The S4 RNA-binding domain of tyrosine–tRNA ligase from Orientia tsutsugamushi poses a mixed chemical problem. Greasy side chains sit among lysines and exposed backbone groups, so a binder must cover nonpolar surface without stranding hydrogen-bonding partners.

Target: IPITELLVTIGLAKTKSEGKRLIQGNGIRINNIKVNNINLVVQLHDFIDQVITVSLGKKCHILVKI

Starting antibody Fv: VH: QVQLVQSGAEVKKPGSSVKVSCKASGGSISNSVVSWVRQAPGQGLEWMGWILPIAGIANYAQKFQGRVIITADESSNTAYMELNSLKSEDTAVYYCAKFPWYDDSSNSATFGFYFDIWGQGTMVTVSS VL: DIVLTQTPLSLPVSLGDQASISCRSSQSLPLIFGIYYLHWYLQKPGQSPKLLIYKVSNRASGVPDRFSGSGSGTDFTLKISRVEAEDLGVYFCSQFYEGPRWTFGAGTKLELK

Predicted starting complex, target first:
Amino acid sequence: IPITELLVTIGLAKTKSEGKRLIQGNGIRINNIKVNNINLVVQLHDFIDQVITVSLGKKCHILVKI
Amino acid sequence: QVQLVQSGAEVKKPGSSVKVSCKASGGSISNSVVSWVRQAPGQGLEWMGWILPIAGIANYAQKFQGRVIITADESSNTAYMELNSLKSEDTAVYYCAKFPWYDDSSNSATFGFYFDIWGQGTMVTVSS
Amino acid sequence: DIVLTQTPLSLPVSLGDQASISCRSSQSLPLIFGIYYLHWYLQKPGQSPKLLIYKVSNRASGVPDRFSGSGSGTDFTLKISRVEAEDLGVYFCSQFYEGPRWTFGAGTKLELK
Repeated sequence: IPITELLVTIGLAKTKSEGKRLIQGNGIRINNIKVNNINLVVQLHDFIDQVITVSLGKKCHILVKI
Repeated sequence: QVQLVQSGAEVKKPGSSVKVSCKASGGSISNSVVSWVRQAPGQGLEWMGWILPIAGIANYAQKFQGRVIITADESSNTAYMELNSLKSEDTAVYYCAKFPWYDDSSNSATFGFYFDIWGQGTMVTVSS
Repeated sequence: DIVLTQTPLSLPVSLGDQASISCRSSQSLPLIFGIYYLHWYLQKPGQSPKLLIYKVSNRASGVPDRFSGSGSGTDFTLKISRVEAEDLGVYFCSQFYEGPRWTFGAGTKLELK
């Protein structure tokens, strides 16, 4: 799943374009690793025990449980 | 184990507003998504919206956009659903529901794709 | 929006019967990470709904193995191999899709003949 689609799916962004802007502003981390590429594809191997951590800034951490 | 306790039944007139509370115990209201679901008498379930309190983000079903406000207050460990411009068809039991928490850190919340923890429901009757 | 259609709306049974409830979506449910987020809830009289089955076929904690779920695409089924009195109530299917939204079927009332 593309990172922008994940951001929309969990409601952190209303649109894929807003998701791109959040990433370009260096506001998004996946498993505490900064996302630099707006075209990043999140893979199943990125999940740890069926959970992926999406961070918005330093203070907001969303554990997405699949 | 988180438990959700809702405010008591209300009787309202058309055109007025109602604000239903949902207090968490045994865990934080902010540790996962909080949804509101209603059920008209003899009818099925209807999702109204949700809040992700840690991000301050709420999303509403299109049917309720502009009439519903969902908020959370971490200091009182309570979520709220306010429904404005009430009509007789808004007569229903209103439920809050949560996904089970995975991590109880104050800076984290769990997003899940179903609801396993439900409040007891709040009957709202809208009659003239 | 995706509409979930449950059949039947009322299912009269005798205790010990096998029961089968259908949930059909108006379009193929999206796969999120290869997963259908289609769930089943049971609401007993005077109670809040309770999660029964999540992600098509996974039983929630404490749910007996006489309950099973299956399906894909547009067609999903909940089966009860041997109905017990505690199983009576209204069954709802539910699904998640992007934007993020949850929707419910209209319910199937499992009741004694």

All structures and outcomes here are model predictions, not experimental results. HC and LC denote the antibody's heavy and light chains, each numbered sequentially. Each mutant is built from and compared with the current lead, initially the starting design.

## Mutant 1

Would HC F111→H / LC F33→W be worth keeping? No, predicted binding declines sharply.

In the current lead, HC F111 in CDR-H3 touches target I10 and pairs its backbone with target L63 and K65. LC F33 in CDR-L1 nestles against target I1, L6, F47 and I66. The mutant has no reliable pose; histidine may be too polar, or tryptophan too bulky.

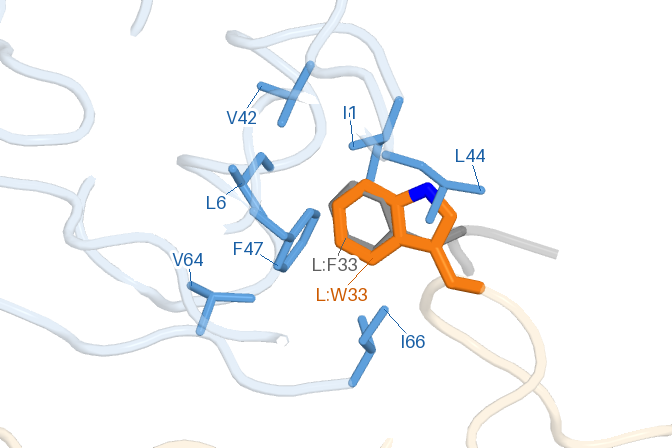
LC F33→W near target L6, F47 and I66, with the old side chain gray, the new orange and the target blue. Dashes in these pictures mark polar contacts in a single prediction; the description keeps to bonds found in a majority of the models.

## Mutant 2

Does HC S108→P / LC Y37→K / LC K55→V / LC F96→R favour binding? The model strongly disfavours it.

Beforehand, HC S108 touches target H61, LC Y37 grazes target I66, LC K55 hydrogen-bonds to that residue's backbone, and LC F96 meets target T9. No dependable pose remains. Valine cannot supply lysine's hydrogen bond, and two aromatics become charged, so several causes are plausible.

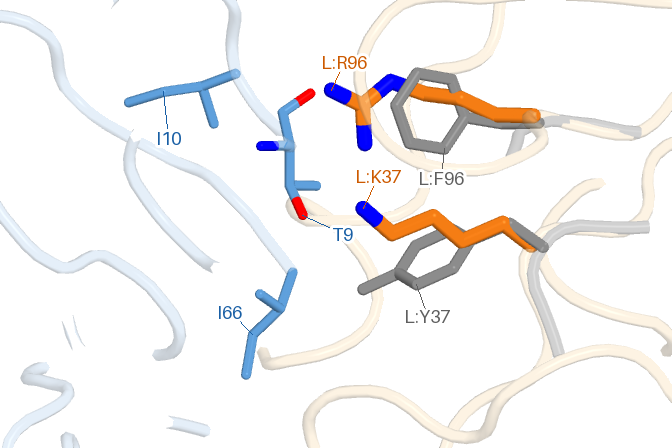
LC F96→R / LC Y37→K overlaid on the earlier pose, near target T9, I10 and I66.

## Mutant 3

Does HC T110→V / HC F115→L / LC E98→N / LC W102→Q make association less stable? Yes, it is predicted to.

HC V110 still brushes target L63 but no longer K65. LC N98 removes a like charge near target E5, while HC 115 and LC 102 make no lasting contact either way. Elsewhere, packing on target T9 and V42 appears, while contacts with target L6, G11 and K65 disappear. These shifts may outweigh the charge relief.

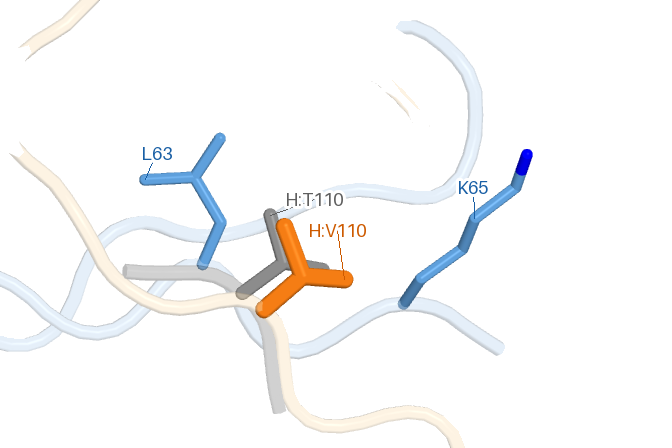
HC T110→V beside target L63 and K65.

## Mutant 4

Which way does HC N107→D / HC F113→L shift affinity? Downward, the model predicts.

HC N107 pairs its backbone with target H61, and HC F113 covers target V64 and I66. The mutant cannot be placed confidently. Aspartate might disturb the loop, or leucine might cover too little.

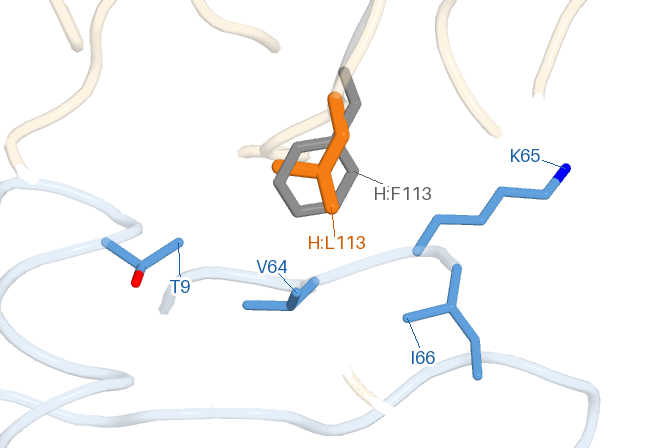
HC F113→L near target V64, K65 and I66.

## Mutant 5

Is the interaction reinforced by HC Y102→F / LC P100→A? No, it is predicted to stay about the same.

HC 102 makes no persistent contact either way. In CDR-L3, LC A100 trades proline's contact with target G11 for packing on target I10 and a backbone hydrogen bond to target T9, plausibly using the amide hydrogen that proline lacks. Neither change is carried forward.

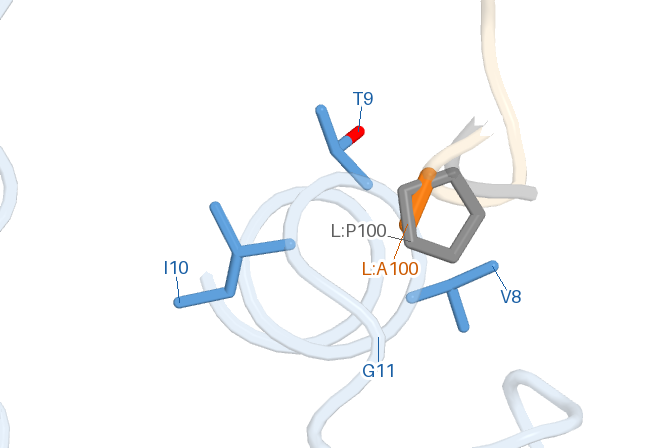
LC P100→A beside target T9, I10 and G11.

## Mutant 6

What is HC L52→Y / HC F113→M / LC Y37→R / LC E98→I expected to do to binding? Diminish it greatly.

The changes affect residues facing target I62, V64, I66 and E5, and leave no trustworthy pose. Tyrosine may crowd target I62, where HC L52 in CDR-H2 rests, and arginine may suit nonpolar target I66 poorly.

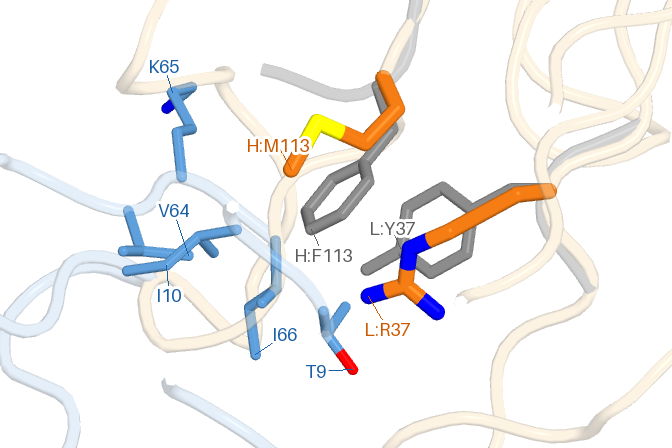
HC F113→M / LC Y37→R overlaid on the earlier pose, near target V64 and I66.

## Mutant 7

Would HC D103→S / HC F113→M be worth adopting? Not especially; predicted binding barely changes.

Packing of HC 103 on target L63 fades to a graze, and HC M113 only skims target V64 and K65. The contacts do not explain this tolerance, but methionine alone probably does not account for mutant 6.

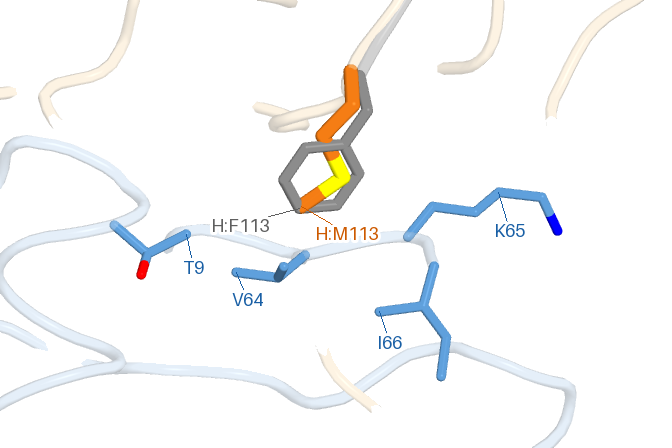
HC F113→M beside target V64, K65 and I66.

## Mutant 8

Does HC F111→L / LC E98→S favour binding or disfavour it? It favours it in the model, and becomes the current lead.

HC L111 keeps the backbone pairing and the contact with target I10, and adds target I62. HC F113 now reaches target I10 too. LC S98 replaces the like charge near target E5 with packing and a hydrogen bond to target T9. Better nonpolar fit and less repulsion could both contribute.

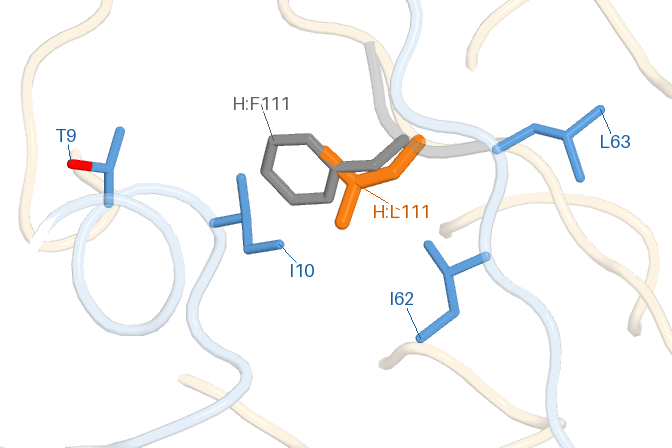
HC F111→L among target I10, I62 and L63.

## Mutant 9

Does LC I32→T / LC F33→Y / LC Y37→N / LC S98→G destabilize association? Yes, severely in the prediction.

No convincing pose emerges. Glycine lacks the hydroxyl of LC S98, which bonds to target T9. The other changes make CDR-L1 more polar near target T9, F47 and I66, possibly spoiling its greasy contacts.

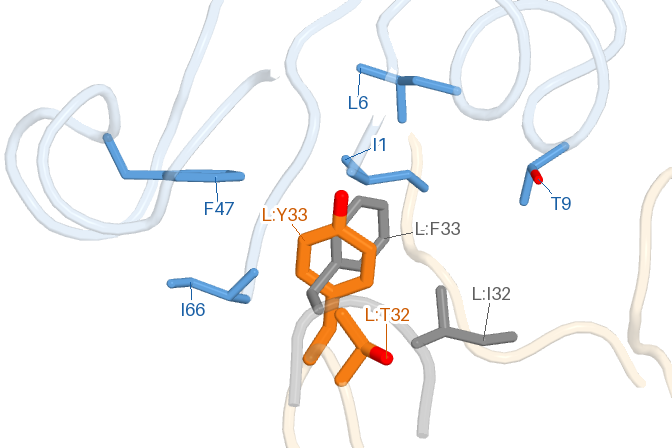
LC F33→Y / LC I32→T near target T9, F47 and I66.

## Mutant 10

Which way does HC A58→T / HC N107→G move affinity? Steeply downward, by prediction.

HC T58 retains its backbone bond to target K14, but HC G107 loses the pairing with target H61, perhaps because glycine loosens the loop. The bond from HC N59 to target G11 and the contact of HC F99 with target K65 also vanish. New packing, including on target C60, apparently cannot compensate.

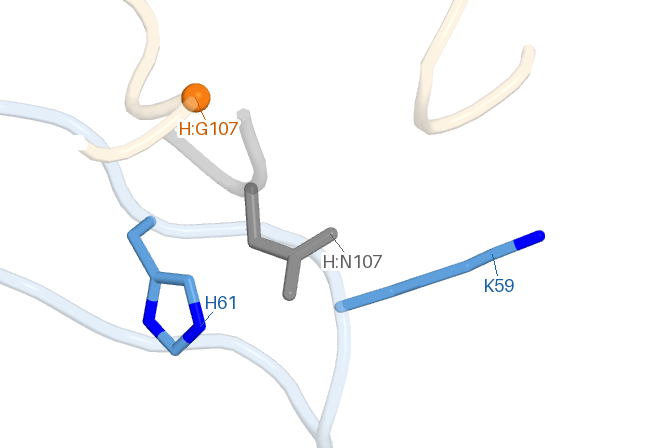
HC N107→G near target K59 and H61.

## Mutant 11

Is the interaction reinforced by HC S30→R / HC A58→T / HC N107→S / LC S98→E? No, it is predicted to be badly undermined.

The pose becomes uncertain. HC S30 has no stable contact to lose, but glutamate presumably restores repulsion with target E5, and the residues bonding to target K14 and H61 change too.

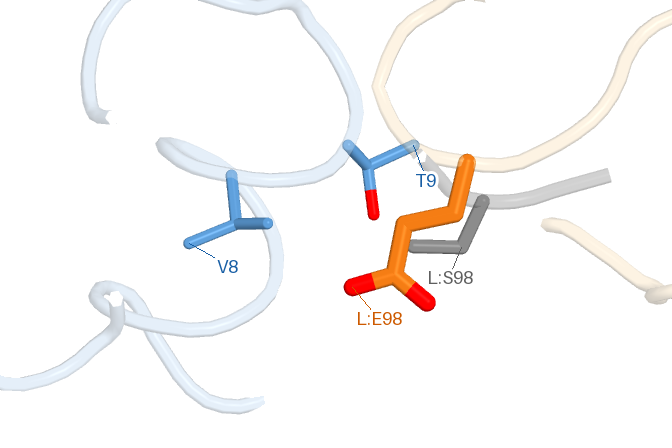
LC S98→E beside target V8 and T9.

## Mutant 12

What is HC N107→K / HC F113→Y / LC I32→N / LC S98→G expected to do to binding? Weaken it drastically.

The model settles on no pose. Tyrosine brings a hydroxyl toward nonpolar target I10 and V64, and the residues meeting target H61 and T9 are replaced. Blame cannot be assigned individually.

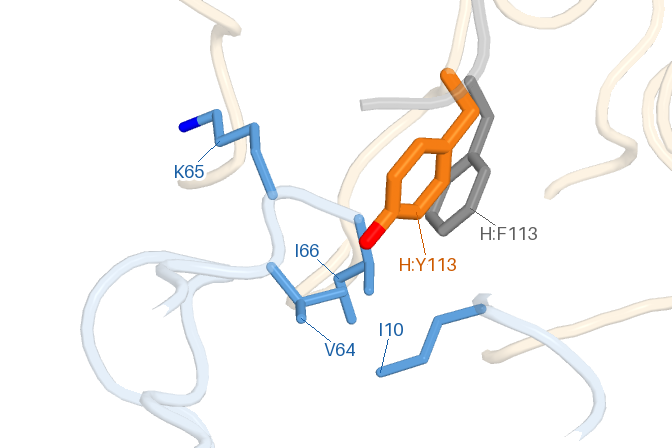
HC F113→Y overlaid on the earlier pose, near target I10 and V64.

## Mutant 13

Would HC L52→I / HC D103→S / LC I32→A / LC F33→L be worth keeping? No, computed binding falls steeply.

No reliable placement survives. HC S103 is tolerated in mutant 7, so suspicion falls more on altered branching against target I62, or smaller CDR-L1 side chains near target T9 and F47.

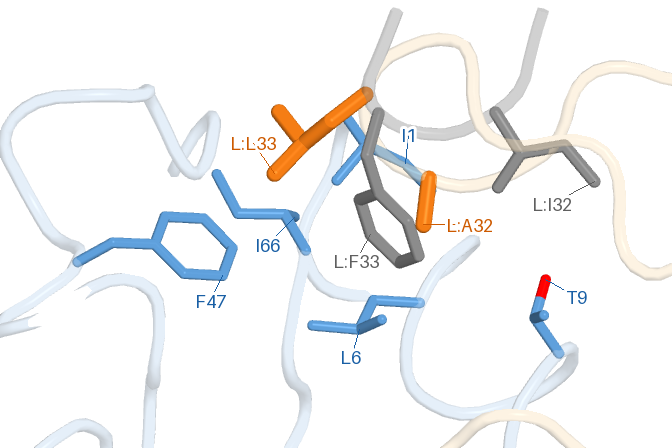
LC F33→L / LC I32→A near target T9, F47 and I66.

## Mutant 14

Does HC L52→A / HC I57→L / HC D103→R / HC F113→Y favour binding? It is strongly disfavoured in the model.

The originals cover target I62, L12, L63 and the I10/V64 pair, respectively. The mutant's pose is unresolved; alanine may leave a gap, and arginine may suit this lysine-rich target poorly.

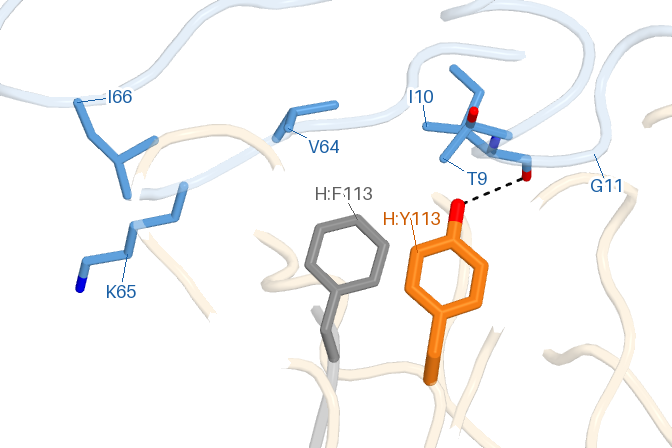
HC F113→Y near target I10, V64 and I66.

## Mutant 15

Does HC L52→D / HC I54→L / HC S108→T / LC F96→I make association less stable? Yes, it is predicted to be far less stable.

The originals touch target I62, C60, H61 and T9, respectively, and no credible pose replaces these contacts. Putting aspartate against nonpolar target I62 is one likely cost.

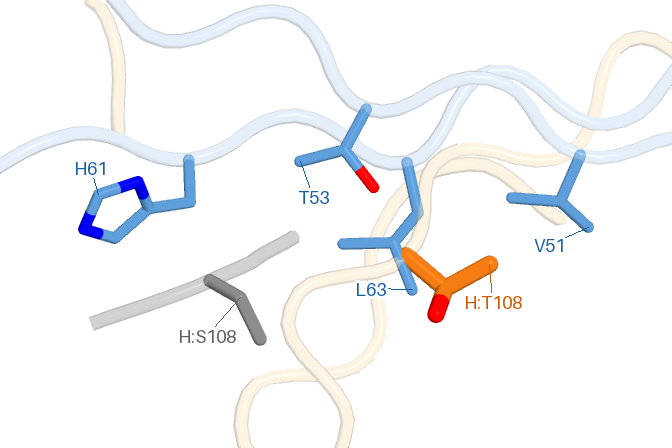
HC S108→T overlaid on the earlier pose, near target H61 and L63.

## Mutant 16

In which direction does HC L52→S / HC N59→S shift affinity? Predicted affinity drops sharply.

Again the pose is uncertain. Serine is probably too small either to cover target I62 as HC L52 does, or to reach the target G11 backbone as HC N59 does.

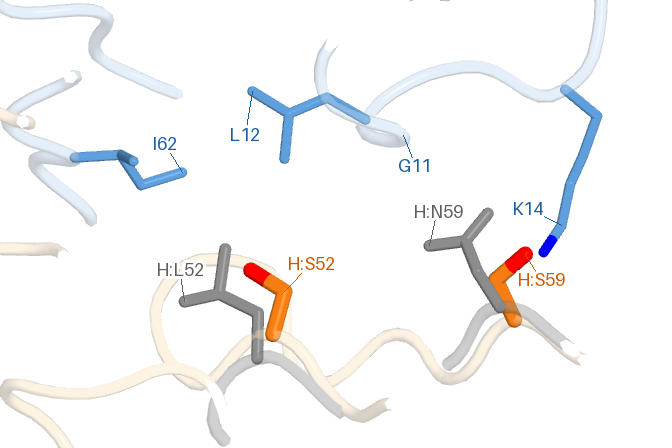
HC L52→S / HC N59→S overlaid on the earlier pose, near target G11, K14 and I62.

## Mutant 17

Is the interaction reinforced by HC D103→E / LC Y37→F / LC G99→N / LC P100→A? Yes, in the prediction, making this the current lead.

HC E103 stays against target L63. LC F37 rests on target I66, which tyrosine only grazes, and LC N99 adds a light touch on target K14. LC A100 gains the backbone bond to target T9, though that bond brings no net gain in mutant 5. HC L111 also reaches target L12, while LC F33 leaves target L6 and I66. The benefit belongs to the set as a whole.

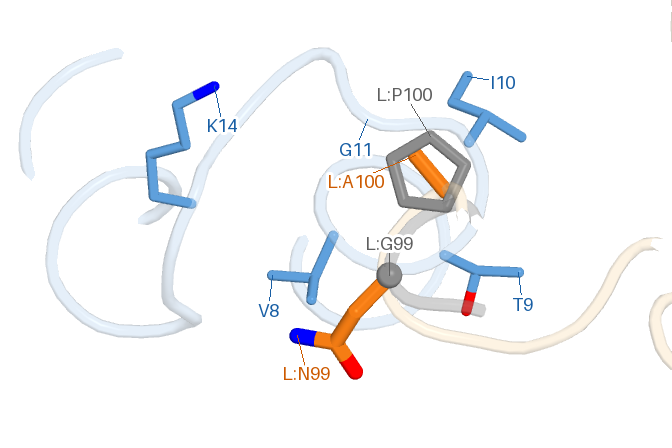
LC P100→A / LC G99→N near target V8, T9 and K14.

## What the target asks for

The best design combines the changes of mutants 8 and 17. It is predicted to bind far better than the start, with moderate confidence in its interface.

Final design: VH: QVQLVQSGAEVKKPGSSVKVSCKASGGSISNSVVSWVRQAPGQGLEWMGWILPIAGIANYAQKFQGRVIITADESSNTAYMELNSLKSEDTAVYYCAKFPWYEDSSNSATLGFYFDIWGQGTMVTVSS VL: DIVLTQTPLSLPVSLGDQASISCRSSQSLPLIFGIYFLHWYLQKPGQSPKLLIYKVSNRASGVPDRFSGSGSGTDFTLKISRVEAEDLGVYFCSQFYSNARWTFGAGTKLELK

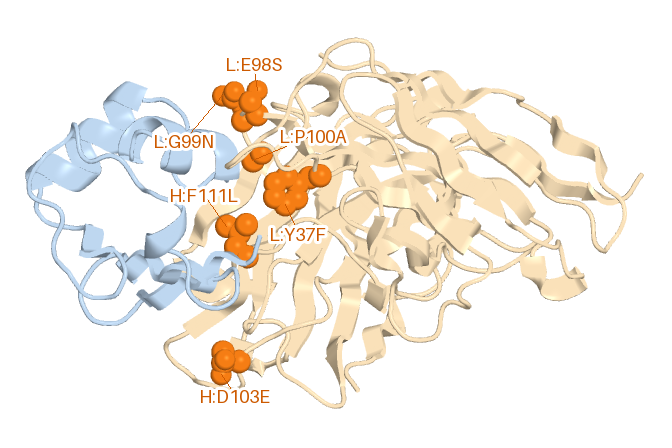
The final complex, with the target pale blue, the binder pale orange and changed side chains as orange spheres.

The predictions favour backbone pairing of HC N107, A109 and L111 with target H61, L63 and K65, flanked by nonpolar packing. That means leucines at HC 52 and 111 against target I62, and phenylalanines at HC 113 over target I10 and V64, LC 33 against target F47, and LC 37 against target I66. Methionine appears tolerable at HC 113.

Around this core, they favour hydrogen bonds from HC N59 to target G11 and K14 and from LC K55 to target I66, with small, uncharged LC S98 and A100 near target T9.

They argue against negative charge near target E5, added polarity on the greasy patches, and replacing HC L52, HC N107 or LC F33. Every mutant altering one of those three fares worse, though always with other changes alongside.